# A minibinder against a DUF4178 domain-containing protein from Tumebacillus

Target sequence, possibly one domain of the full protein: MSVFDRIKNIWKANQNEGTQVVQRTLTNLQIGDIVSYDLEDYKVVGITTYRSGGQVKTGYVLSGPKNGYLMVEQKESIRAFLYETLDARLENPEEINHEMIYDDESYFEAARGEATVNVQGASAFNHYDIVYWWMHLSDDGKAMLFEWQSGEIIIRVGGKVKPSEVMILPGSE

Starting minibinder, 65 residues: MRVYAHLARDGDKVTFLQRSEEAALRALIAFLRENYGIDIDADSFEELERQAARRGFRLVLRRRR

The site spans the target's L86–E91 loop, the helical residue E95, and the E99–Y102 strand with neighboring N97, D103 and D104. M144 and I155 lie in nearby strands. The binder's strand 2 pairs with the target backbone at I101, while strands 1 and 3 reach the loop and E95. Residues numbered above 65 always belong to the target, and every swap is in the binder.

All structures are computed, and each statement about binding is a prediction drawn from a modeled interface rather than a measurement. Each mutant is built on, and compared with, the baseline: the best design up to that point.

## The loop and the paired strand

The first mutant carries Y4→F in strand 1. Y4 rests against target R89 and L90 and hydrogen-bonds to their backbone. On the matter of this swap, predicted binding improves greatly, and the mutant becomes the baseline. F4 gives up the hydrogen bonds but extends its contacts to A88 and I155. Elsewhere, H6 gains a hydrogen bond to E95 and L17 pairs with the D103 backbone. Without the hydroxyl, the ring probably settles better into this largely nonpolar patch.

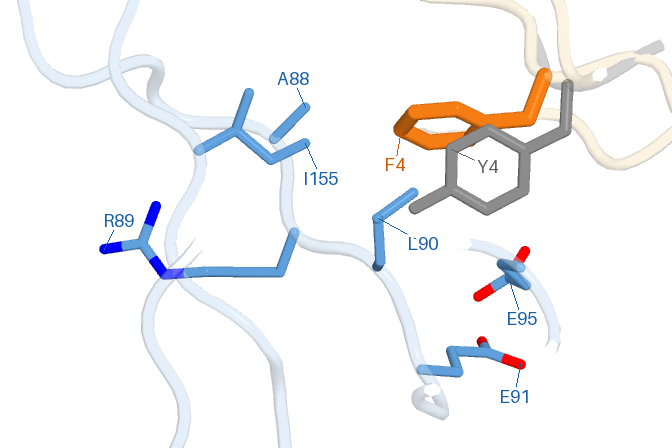
Y4→F beside target A88, R89, L90 and I155, with the old side chain in gray, the new one in orange and target residues in blue. These views use one predicted model apiece and draw its polar contacts as dashes; some don't hold up in repeat predictions, and the text doesn't count them.

Next come L17→I and R64→V. L17, in strand 2, pairs with the backbone of I101 and D103 and touches Y102 and I155; R64, in strand 3, lies against D87 and A88. The binder bearing both is predicted to outperform the baseline and replaces it. I17 keeps the pairing and the Y102 contact, V64 keeps A88, and binder R2 now reaches A88 and Y102. Both new residues are β-branched and may steady their strands, though their contributions cannot be separated.

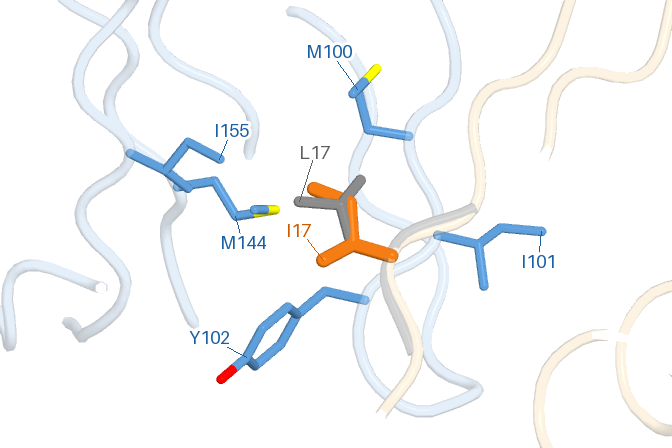
L17→I among target M100, I101, Y102, M144 and I155.

F16→W is combined with R62→H. F16, in strand 2, leans on target I101, while R62, in strand 3, forms salt bridges with E91 and E95. In the event of these swaps, affinity will probably fall sharply, so the baseline stands. The model finds no reliable placement for this binder. Tryptophan may be too bulky, and the shorter, mostly neutral histidine is a poor substitute for arginine between glutamates.

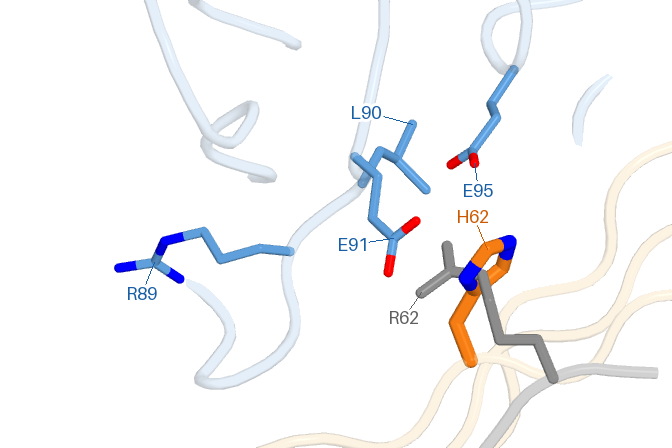
R62→H near target R89, L90, E91 and E95.

The following mutant has I17→P and A27→R. I17 pairs with the target strand and touches Y102; A27, in helix 1, only grazes D104. For this pair, predicted binding suffers severely, and neither swap is kept. No dependable complex emerges. Proline lacks the amide hydrogen used in strand pairing, which makes it a likely cause, although the large arginine may also interfere.

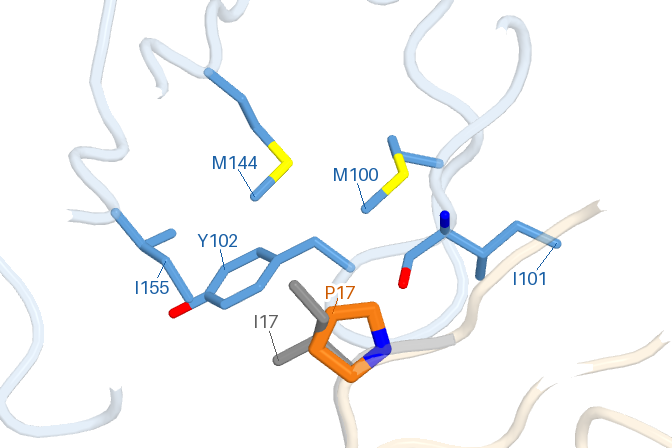
I17→P, overlaid on the baseline pose, with target M100, I101, Y102 and I155.

## The A88–L90 patch and the I101 face

F4→H arrives with V14→I. F4 sits among target A88, R89, L90 and I155, and V14, in strand 2, contacts E99 and I101. The binder bearing these swaps is predicted to fall far short of the baseline and is set aside. H4 merely brushes the patch, I14 keeps valine's partners, and binder K13 loses N97. The smaller, more polar ring seems the likelier problem, but it is not tested alone.

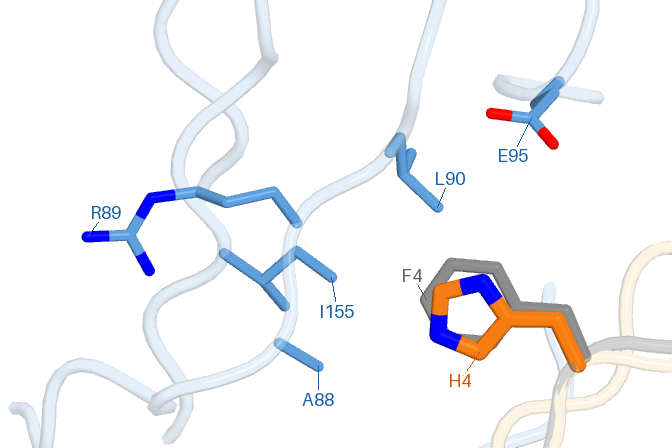
F4→H beside target A88, R89, L90 and I155.

Another mutant joins F16→L and V64→S, at residues that touch target I101 and A88, respectively. With these swaps, affinity will probably decrease steeply, and the baseline is retained. Both new side chains keep those partners, and Q18 gains a hydrogen bond to the D103 backbone. However, F4 loses A88 and picks up E95, while R2 loses its packing against Y102 and its salt bridge to D103. Reduced nonpolar bulk at either position may let strand 1 shift.

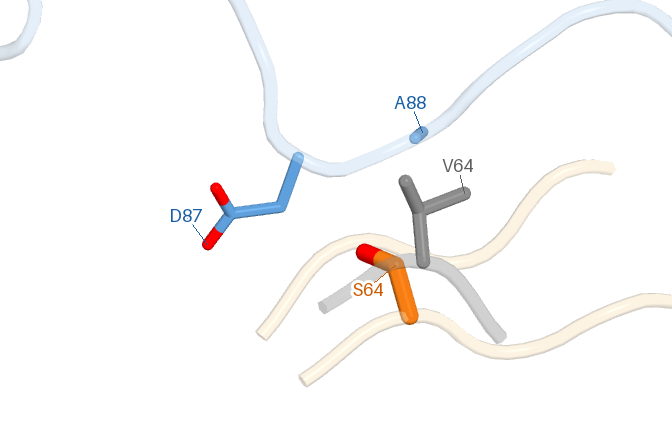
V64→S near target D87 and A88, with the earlier binder overlaid on the new pose.

F4→P alone replaces the ring that spans A88, R89, L90 and I155. Here, predicted binding suffers heavily, so F4 stays. P4 makes only glancing contact with R89 and L90, and V64 loses A88. New contacts from I17 to I155 and from R62 to the R89 backbone do not compensate. Proline probably leaves the patch unfilled and may distort strand 1.

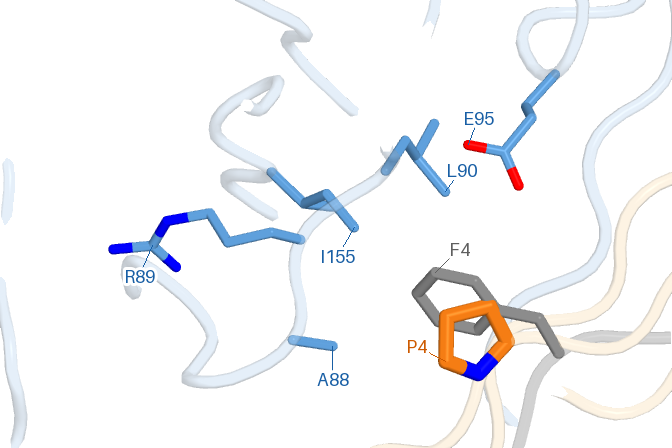
F4→P beside target A88, R89, L90 and I155.

F4→H is then paired with Q18→N. F4 occupies the loop patch, while Q18, in strand 2, lightly touches I101, D103 and D104. This binder is predicted to underperform the baseline by a wide margin and is dropped. H4 retains only L90, N18 has no persistent partner, and R2 loses its bonds to Y102 and D103. Both histidine mutants have weakened contact with the patch, suggesting that aromatic character alone is insufficient at position 4.

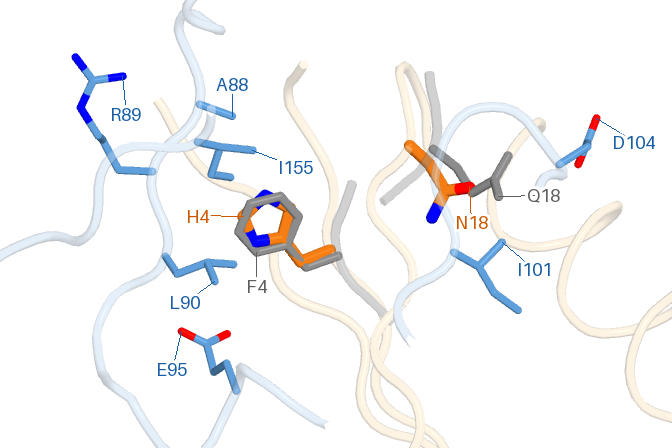
F4→H and Q18→N with target A88, R89, L90, I101, D104 and I155.

## The flanks of the interface

V14→R and R19→Y act at opposite ends of the paired strand. V14 touches target E99 and I101, and R19, in the loop after strand 2, forms a salt bridge with D103. In the event of both swaps, affinity will probably decrease, leaving the baseline unchanged. R14 gains a salt bridge to E99, but Y19 scarcely reaches D103 and binder F31, in helix 1, loses I101. The new charge pair apparently does not make up for these losses.

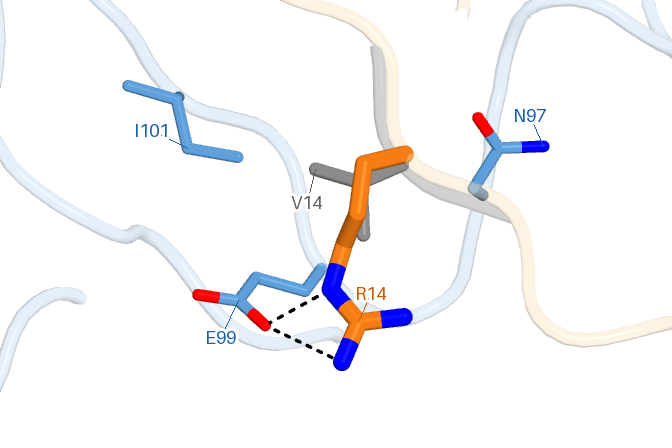
V14→R near target N97, E99 and I101.

R2→Y and H6→F both lie in strand 1. R2 touches A88, hydrogen-bonds to Y102 and forms a salt bridge with D103; H6 rests on E95 and hydrogen-bonds to it. On the matter of this pair, predicted binding improves, and the mutant becomes the baseline. Y2 lies against L86 and A88, and F6 stays on E95 without the hydrogen bond. I17 gains I155 and Q18 bonds to the D103 backbone, although T15 loses a backbone hydrogen bond to N97. Broader nonpolar contact may outweigh the lost polar bonds, but neither swap can be credited alone.

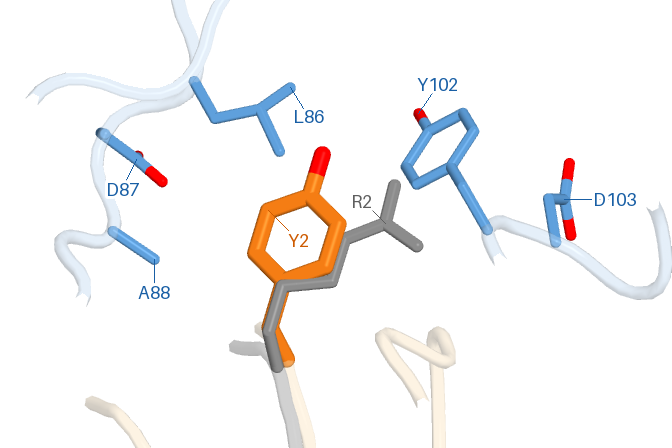
R2→Y among target L86, A88, Y102 and D103.

Next, F16→I accompanies A27→V. F16 contacts target I101, and A27 lies at the fringe of D104. The binder bearing these swaps is predicted to underperform the baseline and is not carried forward. Both I16 and V27 touch I101, yet F6 loses E95 and I17 loses I155. Aliphatic side chains may support I101 differently from the ring, subtly moving the rest of the binder.

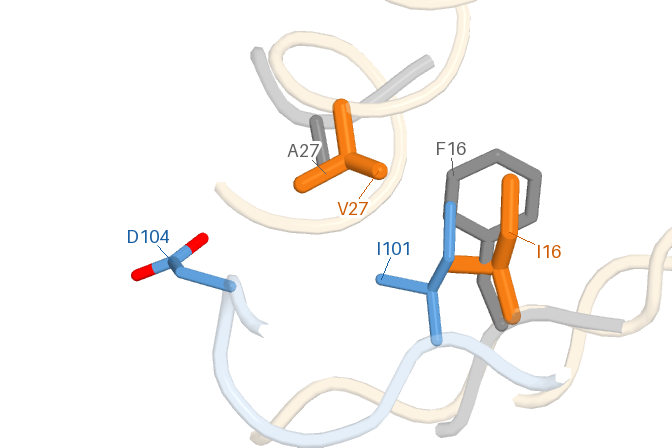
F16→I and A27→V near target I101 and D104.

F4→R and I17→F alter the residues that meet target I155, with F4 also covering the loop and I17 touching Y102. Given these swaps, affinity will probably drop a long way, and both are discarded. The binder cannot be placed with confidence. Arginine would bring charge into a mostly nonpolar patch beside R89, and phenylalanine may crowd the strand pairing; either could be responsible.

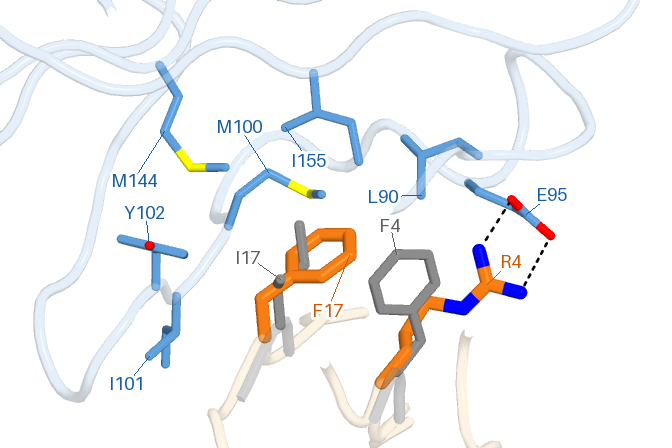
I17→F and F4→R with target L90, M100, Y102 and I155.

Y2→F comes with R19→F. Y2 lies against L86 and A88, while R19 hydrogen-bonds to Y102 and forms a salt bridge with D103. For these swaps, predicted binding is essentially unaffected, and the baseline stays. F2 keeps the same partners, and F19 rests against Y102 and D103. Neither the hydroxyl nor the salt bridge appears indispensable, though opposing effects could be cancelling.

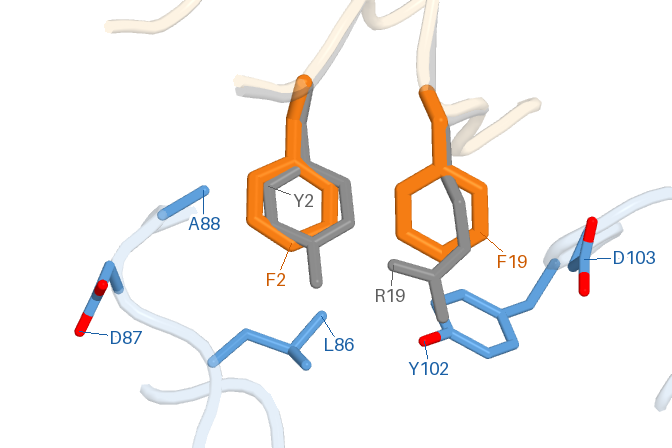
Y2→F and R19→F near target L86, A88, Y102 and D103.

## Strand 2 and its neighbors

F16→Y alone adds a hydroxyl to the ring that contacts target I101. The binder bearing it is predicted to perform far below the baseline, so F16 remains. Y16 still touches I101, but F4 leaves A88, R89 and I155 and meets E95, while Y2 gains Y102 and F6 gains E94. The hydroxyl may be poorly accommodated, shifting the binder enough to displace F4 from its patch.

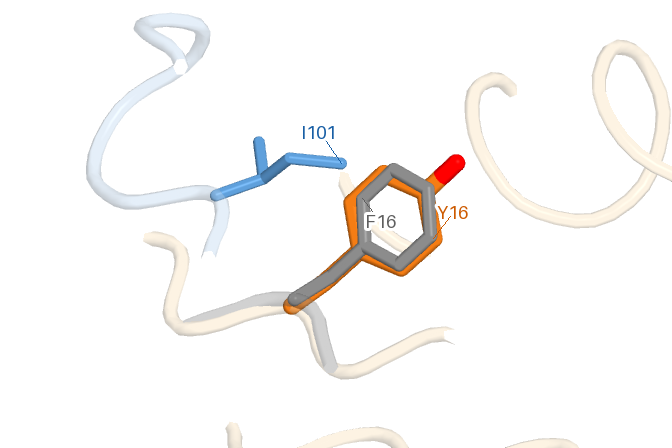
F16→Y against target I101.

F4→M and F6→E replace the strand 1 rings that cover the loop patch and E95, respectively. In the event of these swaps, affinity will probably decrease markedly, and the mutant is set aside. M4 contacts E95 instead of the patch, E6 makes no lasting target contact, and I17 loses I155. Flexible methionine may fill the patch less well than a flat ring, and E6 may be repelled by target E94 and E95.

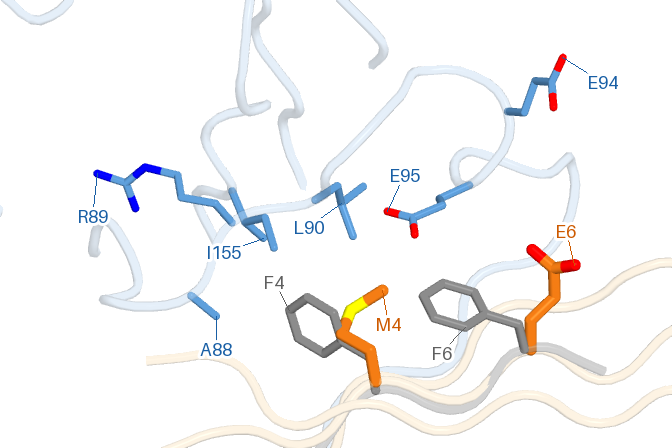
F4→M and F6→E with target A88, L90, E94, E95 and I155.

V14→Q and T15→N alter adjacent strand 2 residues. V14 touches E99 and I101; T15 pairs with the I101 backbone, contacts M100, and hydrogen-bonds to N97 and the E95 backbone. With this pair, predicted binding suffers greatly, and the baseline holds. Most local contacts survive, but N15 loses the hydrogen bond to N97, and F4 again exchanges A88, R89 and I155 for E95. Removing β-branching at both positions may loosen the strand that aligns the binder.

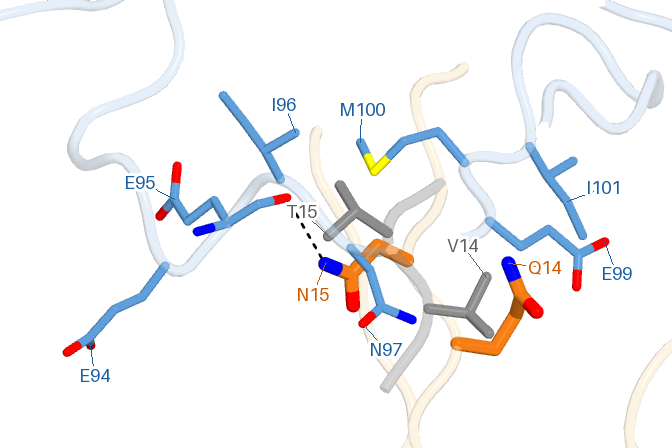
T15→N and V14→Q along target E95, N97, E99, M100 and I101.

V14→M is combined with I17→L, which restores the starting leucine. V14 contacts E99 and I101, and I17 pairs with the target strand while touching Y102 and I155. This binder is predicted to trail the baseline badly and is not kept. Both new residues preserve those contacts, so the local interactions do not explain the result. F4 is once more displaced toward E95, possibly an indirect effect of losing β-branched residues.

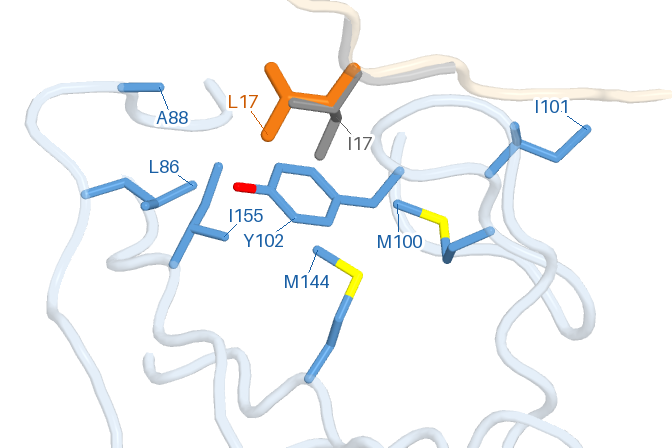
I17→L among target M100, I101, Y102 and I155.

I17→R and A27→D place charges where I17 meets Y102 and I155 and where A27 skirts D104. Under these swaps, affinity will probably fall steeply, so neither is adopted. The model yields no trustworthy arrangement of the complex. Arginine may fit poorly in the nonpolar surroundings of position 17, and aspartate may be repelled by D104.

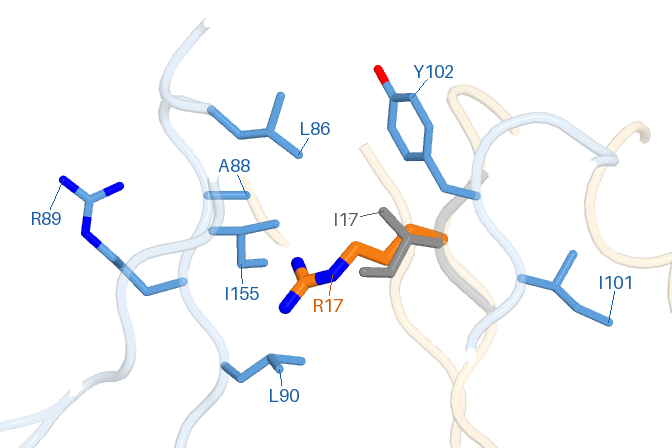
I17→R, overlaid on the baseline pose, near target L90, I101, Y102 and I155.

K13→E is paired with A23→K. K13, in strand 2, rests against target N97, and A23, in helix 1, just reaches D104. On the matter of these swaps, predicted binding suffers severely, and the baseline is unchanged. K23 forms a salt bridge with D103, but E13 only skims N97 and E99. F6 loses E95, and Q18 loses D103. Repulsion between E13 and E99, or competition between K23 and Q18, could account for this.

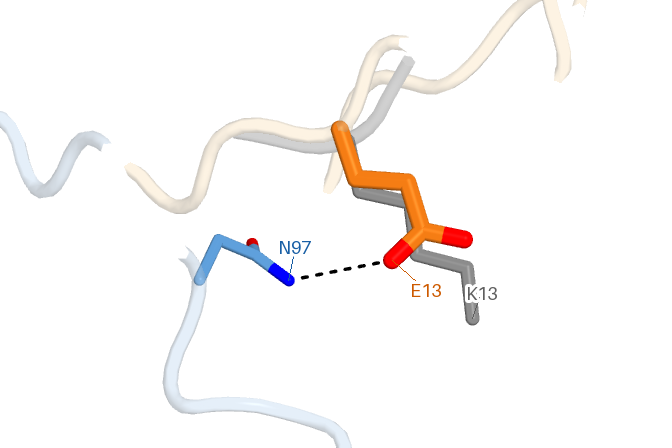
K13→E beside target N97.

## The interface as a whole

The best design carries R2→Y, Y4→F, H6→F, L17→I and R64→V. It is predicted to bind far better than the starting minibinder, and its interface is modeled with confidence.

Final sequence: MYVFAFLARDGDKVTFIQRSEEAALRALIAFLRENYGIDIDADSFEELERQAARRGFRLVLRRVR

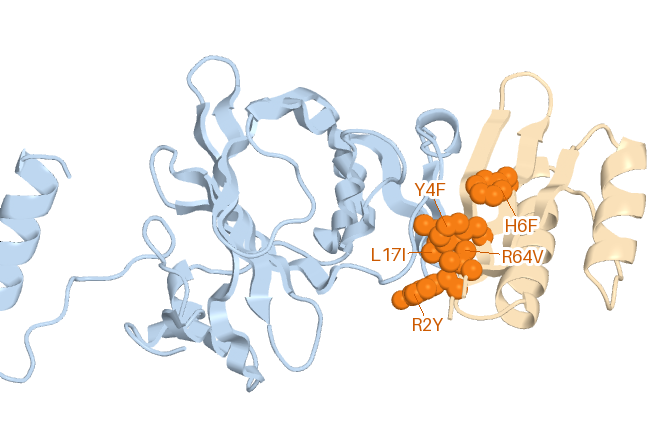
The final complex, with the target in pale blue, the binder in pale orange and the side chains that differ from the start as orange spheres.

The predictions favor a binder that pairs its strand with the target backbone at I101 and D103 and seats a phenylalanine against A88, R89, L90 and I155. The clearest preferences, supported by single swaps, are for phenylalanine at positions 4 and 16. Tyrosine is disfavored at both, and no other replacement tried improves on them. Several mutants with weaker predicted binding show F4 displaced even when the swaps lie elsewhere.

The remaining preferences rest on paired swaps and are less certain. Strand 2 appears to suit compact, β-branched V14, T15 and I17. Along the loop, the predictions favor tyrosine or phenylalanine at position 2 and valine at 64, with phenylalanine at 6 covering E95. R62 complements E91 and E95, and Q18 supplies hydrogen bonds at D103 and D104, while position 19 appears to accept arginine or phenylalanine.

The predictions argue against proline in the contacting strands, polar or charged residues at position 4, and bulky or charged residues at 17. They also disfavor mutants with acidic side chains facing the target's acidic surface or with larger residues replacing A23 and A27. An added salt bridge is not enough to raise predicted affinity when the surrounding packing is disturbed.